# Side-chain changes in a nanobody modelled against DnaA

The target is a sequence from DnaA, the protein that initiates chromosomal replication in bacteria: MKSINKNQTFENFSVNDGNAWALTALKTVIKDKNYYNPVYIYGEEGVGKSHLLNATNNALLSEQNQVILLSAENLTNHLVENLTYSEFDYILIDDLNLMPKDIILEEQLAMLIEKNKKQLIISSTVTPKDLEVSSKLQERLQWGLTTSMTP

The starting binder is a 126-residue nanobody: EVQLVESGGGLVQAGDSLRLSCTASGRIRKIYTVAWFRQAPGKEREFVSVINTFFGSTDYADSVRGRFSISADSAKNTVYLQMNSLKPEDTAVYYCAVSNIVSDELFTEEELFDHWGQGTQVTVSS

Computed backbone of the complex, before any changes:
């Protein structure tokens, strides 16, 4: 689902009433790490979630931040454990609704959120409550800011 | 500013092997995504191989798959391209390049690479 795109920026993103809060939240945590953690944006396919993740990635890199951009479908418990101890300060995860069903992975991700040392920015097609994951992870995903994106 | 220095090029016969090295120096963030590109005389520069050292993932152009191997020694800030079973068609200037992007998706597009070395010549005679 995710595709690397250096040309997707905040400057060329089409802002509307349905996406303005998501945009503001992302700009906030770029300037002030952990102000909201995680930032969880959700909406149907095609509302601009991947554009905003690429824009965030590009902006973070221009500010010399240590950032990694991931597809949730490729997550493993070992990867999440490695991220916990890595030098990345920002972890962007696209399409969390596609995360593999793996109880150990869910626990590792919940623990990563609990440590609150890395800024998580997560996109999904559904709310945390509608994810098919443990109730613990659903709750941790809502610790920061959860905001919708609509057309 | 980062500086990338390629080495290990030379003149060899078809069927021989060479190992290219790309060493990064200067003040930079840790580098995870490194690629090799090559440019033969009169041709466009083309992708050869890429490594992401965080994931240990690699990819190769079809023309070199099975013959070339990319690897890294992070302690030395060095990436290697082992080139086996060399052919005259492999004759080119070989460039290493680094991207600031770190992703689980490997990418091969030249515009996604931010820093480039000066290149090292590989010549394979018949």
């Amino acid at each position: 689902m995710k595709s690397i795109n250096k040309n997707q920026t905040f400057e060329n993103f089409s802002v509307n009433d349905g996406n303005a809060w998501a945009l503001t939240a992302l700009k906030t945590v770029i300037k002030d790490k952990n102000y909201y953690n995680p930032v969880y944006i959700y909406g149907e396919e095609g509302v601009g979630k991947s554009h905003l993740l690429n824009a965030t990635n590009n902006a973070l890199l221009s500010e010399q931040n240590q950032v990694i951009l991931l597809s949730a479908e490729n997550l493993t418990n070992h990867l999440v454990e490695n991220l916990t101890y890595s030098e990345f300060d920002y972890i962007l995860i696209d399409d969390l609704n596609l995360m593999p069903k793996d109880i150990i992975l869910e626990e590792q991700l919940a623990m990563l959120i609990e440590k609150n040392k890395k800024q998580l920015i997560i996109s999904s097609t559904v709310t945390p409550k509608d994810l098919e994951v443990s109730s613990k992870l659903q709750e941790r995903l809502q610790w920061g800011l959860t905001t919708s994106m609509t057309p | 500013e980062v500086q990338l220095v390629e080495s290990g090029g030379g003149l060899v016969q078809a069927g021989d092997s060479l190992r290219l090295s790309c060493t990064a120096s200067g003040r930079i963030r840790k580098i995870y995504t490194v690629a090799w590109f090559r440019q033969a005389p009169g041709k466009e520069r083309e992708f050869v191989s890429v490594i992401n050292t965080f994931f240990g993932s690699t990819d190769y152009a079809d023309s070199v798959r099975g013959r070339f191997s990319i690897s890294a020694d992070s302690a030395k800030n060095t990436v290697y391209l082992q080139m086996n079973s060399l052919k005259p068609e492999d004759t080119a200037v070989y460039y290493c390049a680094v991207s600031n992007i770190v992703s689980d998706e490997l990418f091969t597009e030249e515009e996604l690479f931010d820093h480039w070395g000066q290149g090292t010549q590989v010549t394979v005679s018949s």

Residues are numbered sequentially along each chain, without an antibody numbering scheme. All structures and binding outcomes here are computed, and none is measured in the laboratory.

The nanobody's CDR3 runs alongside a target strand, with Val102 and Asp104 forming backbone hydrogen bonds to target Leu69. Binder Ile101, Phe107 and Leu112 gather around target Ile4, while binder Asp104, Glu105 and Asp114 form salt bridges with target Lys2 or Lys6. From CDR2, Phe54 and Phe55 cover a hydrophobic patch that includes target Ile68 and Leu79. CDR1 reaches target Gln64, Gln66, Glu87 and Phe88. Each step below alters the running best and is compared with it.

Step 1. Valine in place of Leu112, in CDR3, is predicted to destabilize the complex. Leucine touches target Ile4 and Lys6, but the shorter valine reaches only Lys6. Binder Ser103 and Asp104 also lose their bonds to target Lys2, and Asp104 its backbone pairing with Leu69, suggesting that packing here helps seat the loop.

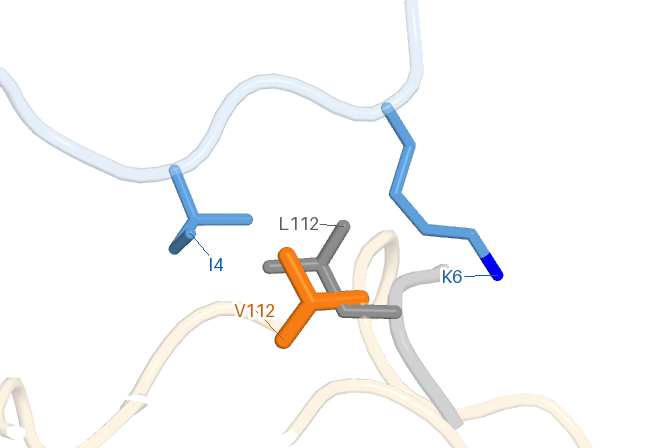
Valine in place of Leu112 beside target Ile4 and Lys6, with the old side chain gray, the new one orange and target residues blue. The close-ups each come from a single predicted structure, whose polar contacts are dashed; some don't hold up in repeat predictions, and the text doesn't count them.

Step 2. With leucine in place of Val102, the design comes out far behind in the prediction. Valine rests against target Ile68 and Phe88 while its backbone pairs with Leu69. The leucine variant cannot be placed reliably, so any explanation is tentative, but valine's compact, β-branched shape may suit this strand-like segment.

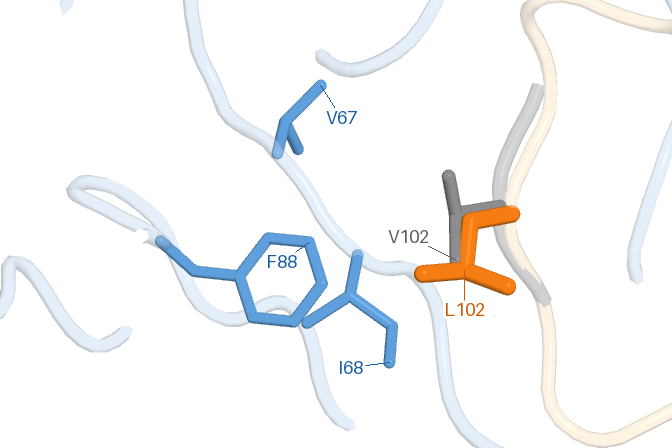
Leucine in place of Val102, with target Val67, Ile68 and Phe88.

Step 3. Aspartate in place of Ser103, together with proline in place of Glu105, is predicted to destabilize the complex greatly. Both original residues bond to target Lys2, and the serine also touches Ile4 and bonds to the Leu69 backbone. No dependable binding arrangement emerges, and the effects of added charge and a stiffer backbone cannot be separated.

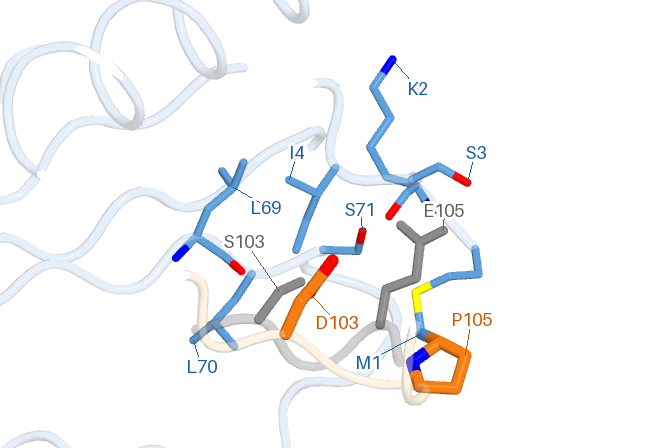
Aspartate in place of Ser103 and proline in place of Glu105, near target Lys2, Ile4 and Leu69.

Step 4. Glutamate in place of Val102 and tryptophan in place of Glu111 put the design far behind in the prediction. Position 102 keeps its contacts, and position 111 still only grazes target Lys6, but binder residues 103 to 105 lose their bonds to target Lys2. A carboxylate against hydrophobic target Ile68 and Phe88 is a plausible cost, though neither change is tested alone.

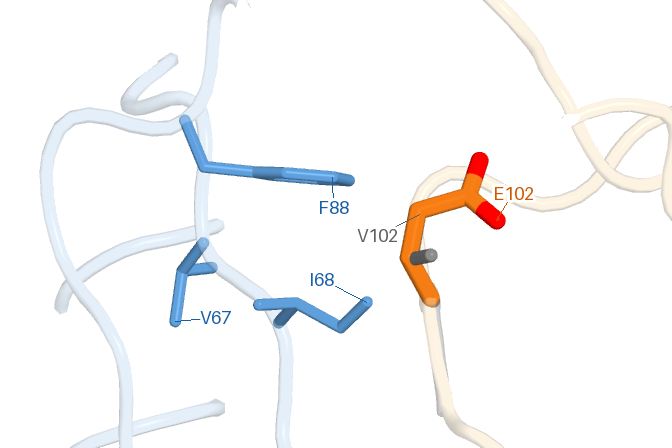
Glutamate in place of Val102, with target Val67, Ile68 and Phe88.

Step 5. Histidine in place of Asp104 is predicted to destabilize the complex severely. Besides pairing with target Leu69, the aspartate forms a salt bridge with Lys2, touches Leu70, and hydrogen-bonds to Asn74 and the Ser71 backbone. The variant's position on the target is uncertain, but a bulkier, largely neutral ring probably cannot reproduce this network.

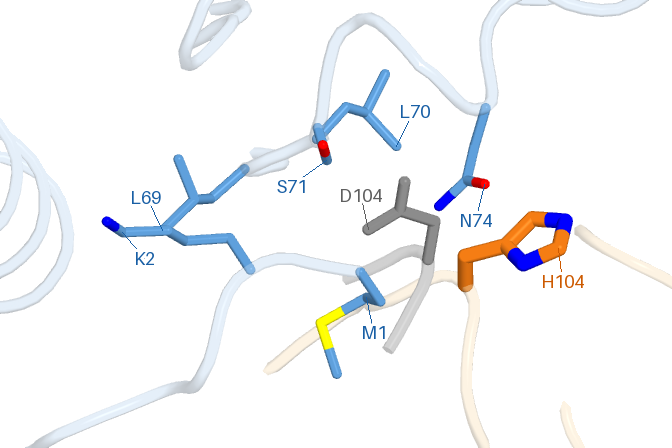
Histidine in place of Asp104, near target Lys2, Leu69, Ser71 and Asn74.

Step 6. A design with threonine in place of Glu111 and tryptophan in place of Leu112 comes out behind in the prediction. Threonine gains a backbone hydrogen bond to target Lys6, and tryptophan retains contact with Ile4 and Lys6. Yet binder Ser103 and Asp104 lose the same bonds as in step 1, perhaps because the loop shifts.

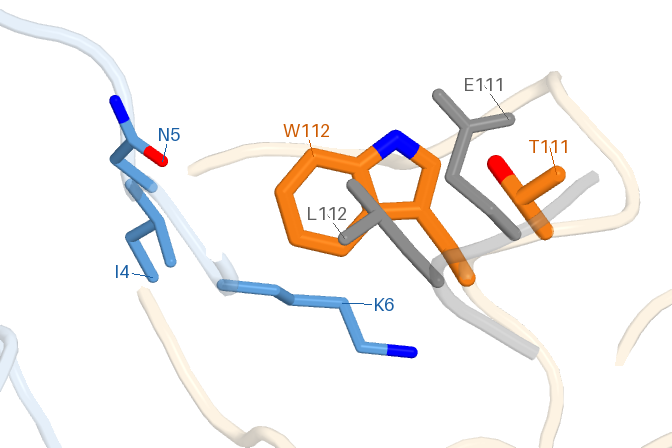
Threonine in place of Glu111 and tryptophan in place of Leu112, with target Ile4, Asn5 and Lys6.

Step 7. Phenylalanine in place of Ile101 is predicted to stabilize the complex, and this design becomes the running best. The ring keeps isoleucine's contacts with target Ile4 and Leu61 and adds Lys6. Its broader face probably fills the space between the target's N-terminal loop and the helix carrying Leu61 more fully.

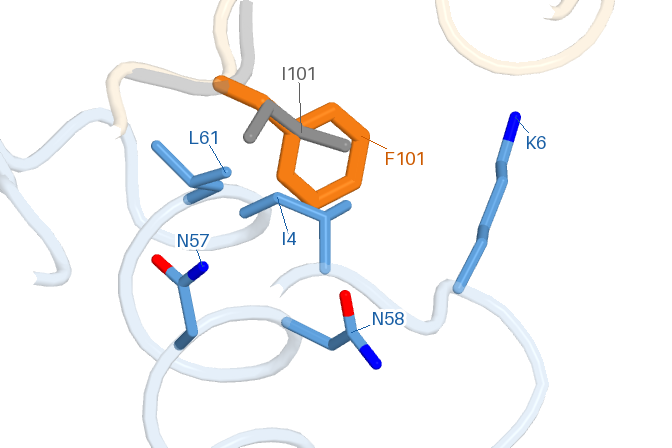
Phenylalanine in place of Ile101, among target Ile4, Lys6, Asn57, Asn58 and Leu61.

Step 8. Aspartate in place of Glu111 leaves predicted stability about the same and is not carried forward. In the running best, this position hydrogen-bonds to target Lys6 through its own backbone. Shortening the side chain preserves both that bond and the charge, which may explain the indifference.

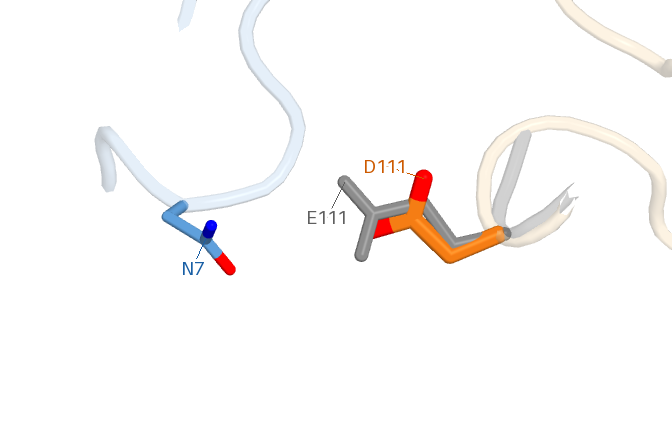
Aspartate in place of Glu111, near target Asn7.

Step 9. Methionine in place of Val102 comes out behind in the prediction. It keeps the contacts with target Ile68, Phe88 and Leu69, but binder Phe54 loses touch with Ile68. New hydrogen bonds from binder Tyr32 to target Glu87 and binder Glu105 to target Ser3 do not compensate. The longer chain may crowd a site that valine already fills.

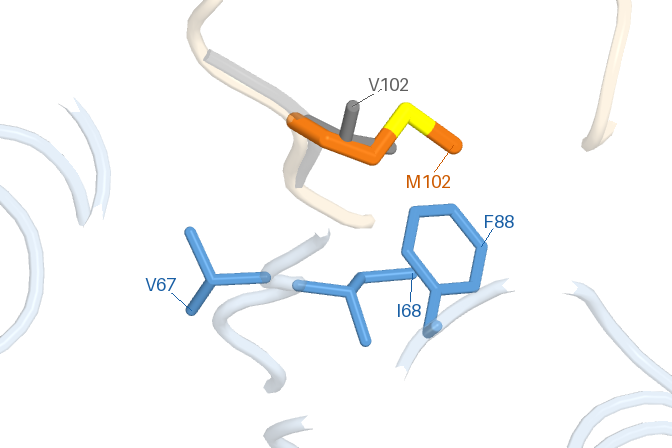
Methionine in place of Val102, with target Val67, Ile68 and Phe88.

Step 10. Tyrosine in place of Phe101, combined with leucine in place of Glu109, is predicted to stabilize the complex, and both changes enter the running best. Tyrosine keeps target Ile4 and Leu61, gives up Lys6, and reaches Asn57 and Asn58, hydrogen-bonding to the latter. Position 109 makes no persistent target contact before or after. The hydroxyl is thus the likelier source of the gain, although its effect is not isolated.

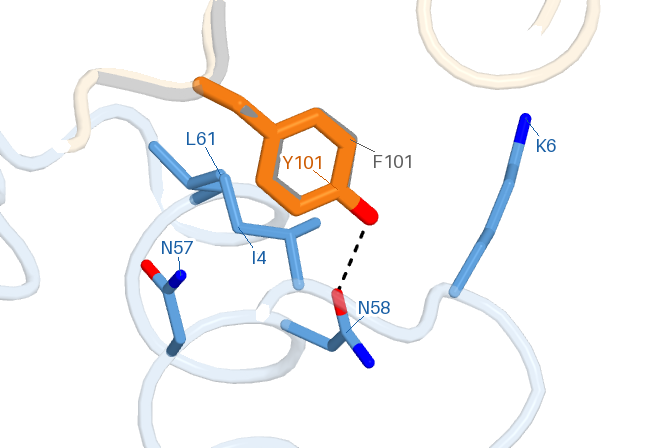
Tyrosine in place of Phe101, among target Ile4, Lys6, Asn57, Asn58 and Leu61.

Step 11. With tryptophan in place of Tyr32, in CDR1, and arginine in place of Tyr101, the design falls far behind in the prediction. Tryptophan still meets target Phe88. Arginine keeps the Asn58 hydrogen bond and trades Asn57 for Lys6, while binder Asp104 loses its pairing with target Leu69. A positive charge near that lysine may be unfavorable, but either change could be responsible.

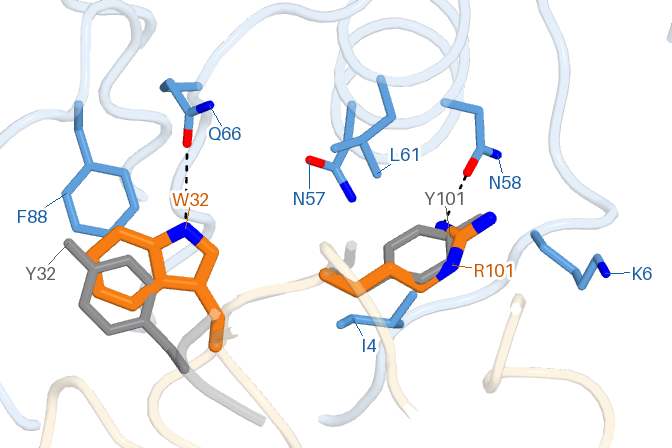
Tryptophan in place of Tyr32 and arginine in place of Tyr101, with target residues including Lys6, Asn58 and Phe88.

Step 12. Proline in place of Asp104 is predicted to destabilize the complex greatly. Only the contact with target Leu70 survives at this position, and binder Val102 and Ser103 also lose their bonds to target Leu69. Proline lacks both a carboxylate and a backbone NH, which probably undoes the strand pairing.

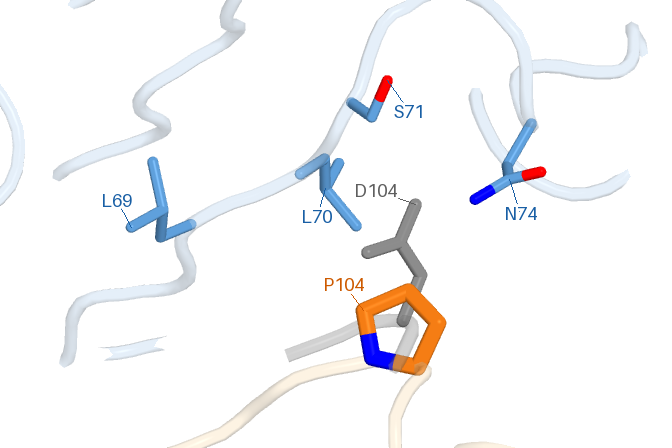
Proline in place of Asp104, with target Leu69, Leu70, Ser71 and Asn74.

Step 13. Lysine in place of Val102 comes out far behind in the prediction. There is no trustworthy model of its contacts, but a long, charged side chain seems poorly suited to valine's site against target Ile68 and Phe88.

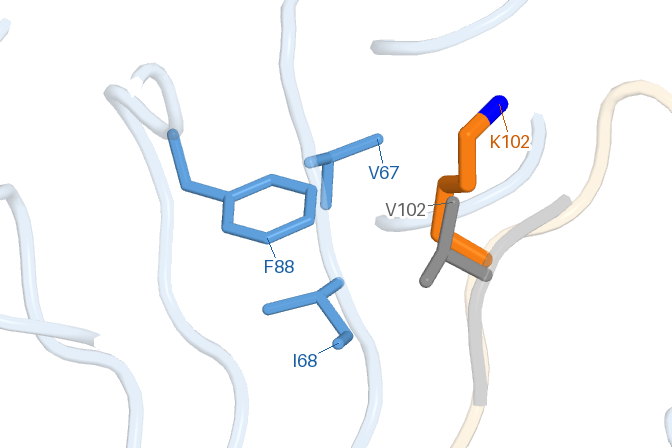
Lysine in place of Val102, with target Val67, Ile68 and Phe88.

Step 14. Serine in place of Phe107 and phenylalanine in place of Leu112 are together predicted to destabilize the complex severely. Position 107 loses its packing against target Ile4, whereas the new ring at 112 keeps Ile4 and adds Lys6. Binder Tyr101 also loses packing with target Asn58. Reduced cover over Ile4 is a plausible cause, though a poor fit at 112 is also possible.

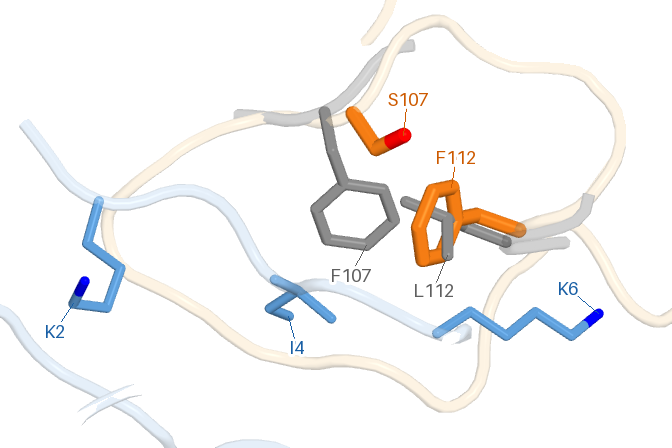
Serine in place of Phe107 and phenylalanine in place of Leu112, with target Lys2, Ile4 and Lys6.

Step 15. Leucine in place of Asp104, with glutamate in place of Thr108, leaves the design far behind in the prediction. Leucine merely touches target Asn74, forming none of aspartate's hydrogen bonds, and binder Ser103 loses its bond to target Leu69. Neither residue at 108 engages the target consistently.

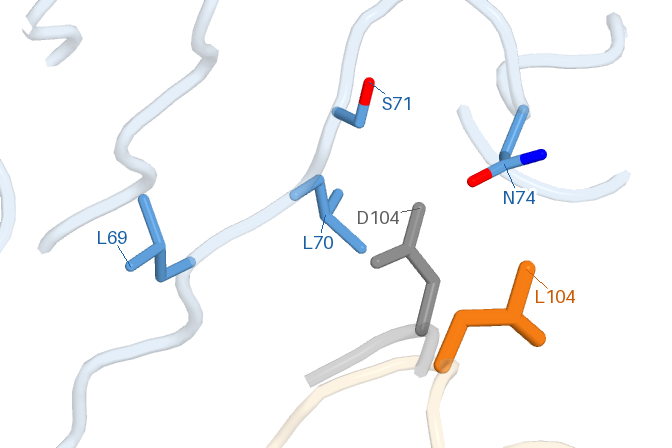
Leucine in place of Asp104, with target Leu69, Leu70, Ser71 and Asn74.

Step 16. Leucine in place of Asp104, now alone, is also predicted to destabilize the complex greatly. The same hydrogen bonds disappear, so this change suffices for a loss like that of step 15. Leucine is close to aspartate in shape, which suggests that target Ser71 and Asn74 need a polar partner.

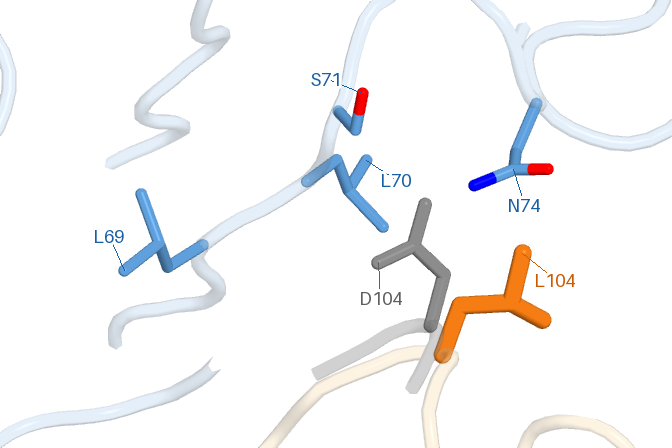
Leucine in place of Asp104 as a single change, with target Leu69, Leu70, Ser71 and Asn74.

Step 17. Glutamine in place of both Glu111 and Leu112 comes out far behind in the prediction. Position 111 keeps its backbone bond to target Lys6, but 112 leaves Ile4 and only brushes Lys6. Binder Asp104 loses its pairing with target Leu69, while binder Asp114 gains a salt bridge to Lys6. The loss of hydrophobic packing at 112 is the likelier cause, though the changes are not separated.

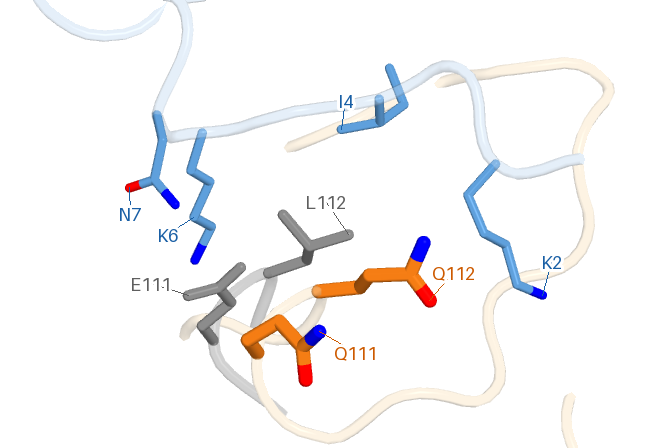
Glutamine in place of Glu111 and Leu112, with target Lys2, Ile4, Lys6 and Asn7.

The best design overall is that of step 10, which differs from the start by Tyr101 and Leu109. It comes out ahead of the start in the prediction, with a confidently modelled interface: EVQLVESGGGLVQAGDSLRLSCTASGRIRKIYTVAWFRQAPGKEREFVSVINTFFGSTDYADSVRGRFSISADSAKNTVYLQMNSLKPEDTAVYYCAVSNYVSDELFTLEELFDHWGQGTQVTVSS

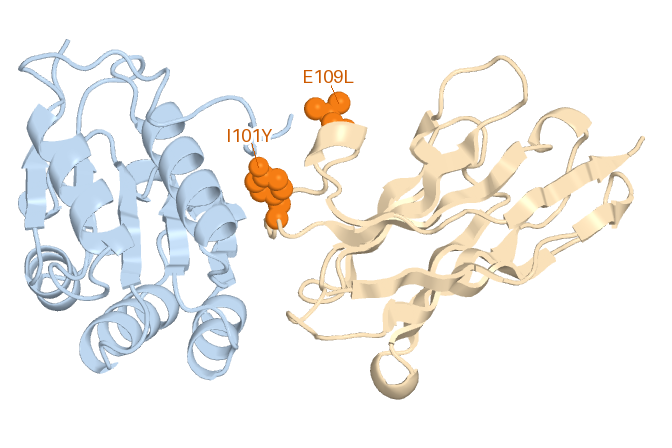
The final complex, with the target pale blue, the binder pale orange and the side chains that differ from the start as orange spheres.

The predictions favor a binder whose CDR3 pairs with the target strand at Leu69. They prefer compact valine at binder position 102, against target Ile68 and Phe88, and aspartate at 104, hydrogen-bonded to target Ser71 and Asn74. Position 101 benefits from an aromatic ring between target Ile4 and Leu61, with tyrosine also reaching Asn58. Binder Phe107 and Leu112 supply hydrophobic cover for target Ile4, and Phe54 and Phe55, never varied here, cover target Ile68 and Leu79. The initial salt bridges appear less important, since the final model lacks them.

The changes to avoid, on these predictions, are longer or charged side chains at 102, histidine, proline or leucine at 104, and valine at 112. Paired changes also argue, less directly, against arginine at 101, serine at 107, and aromatic or polar residues at 112.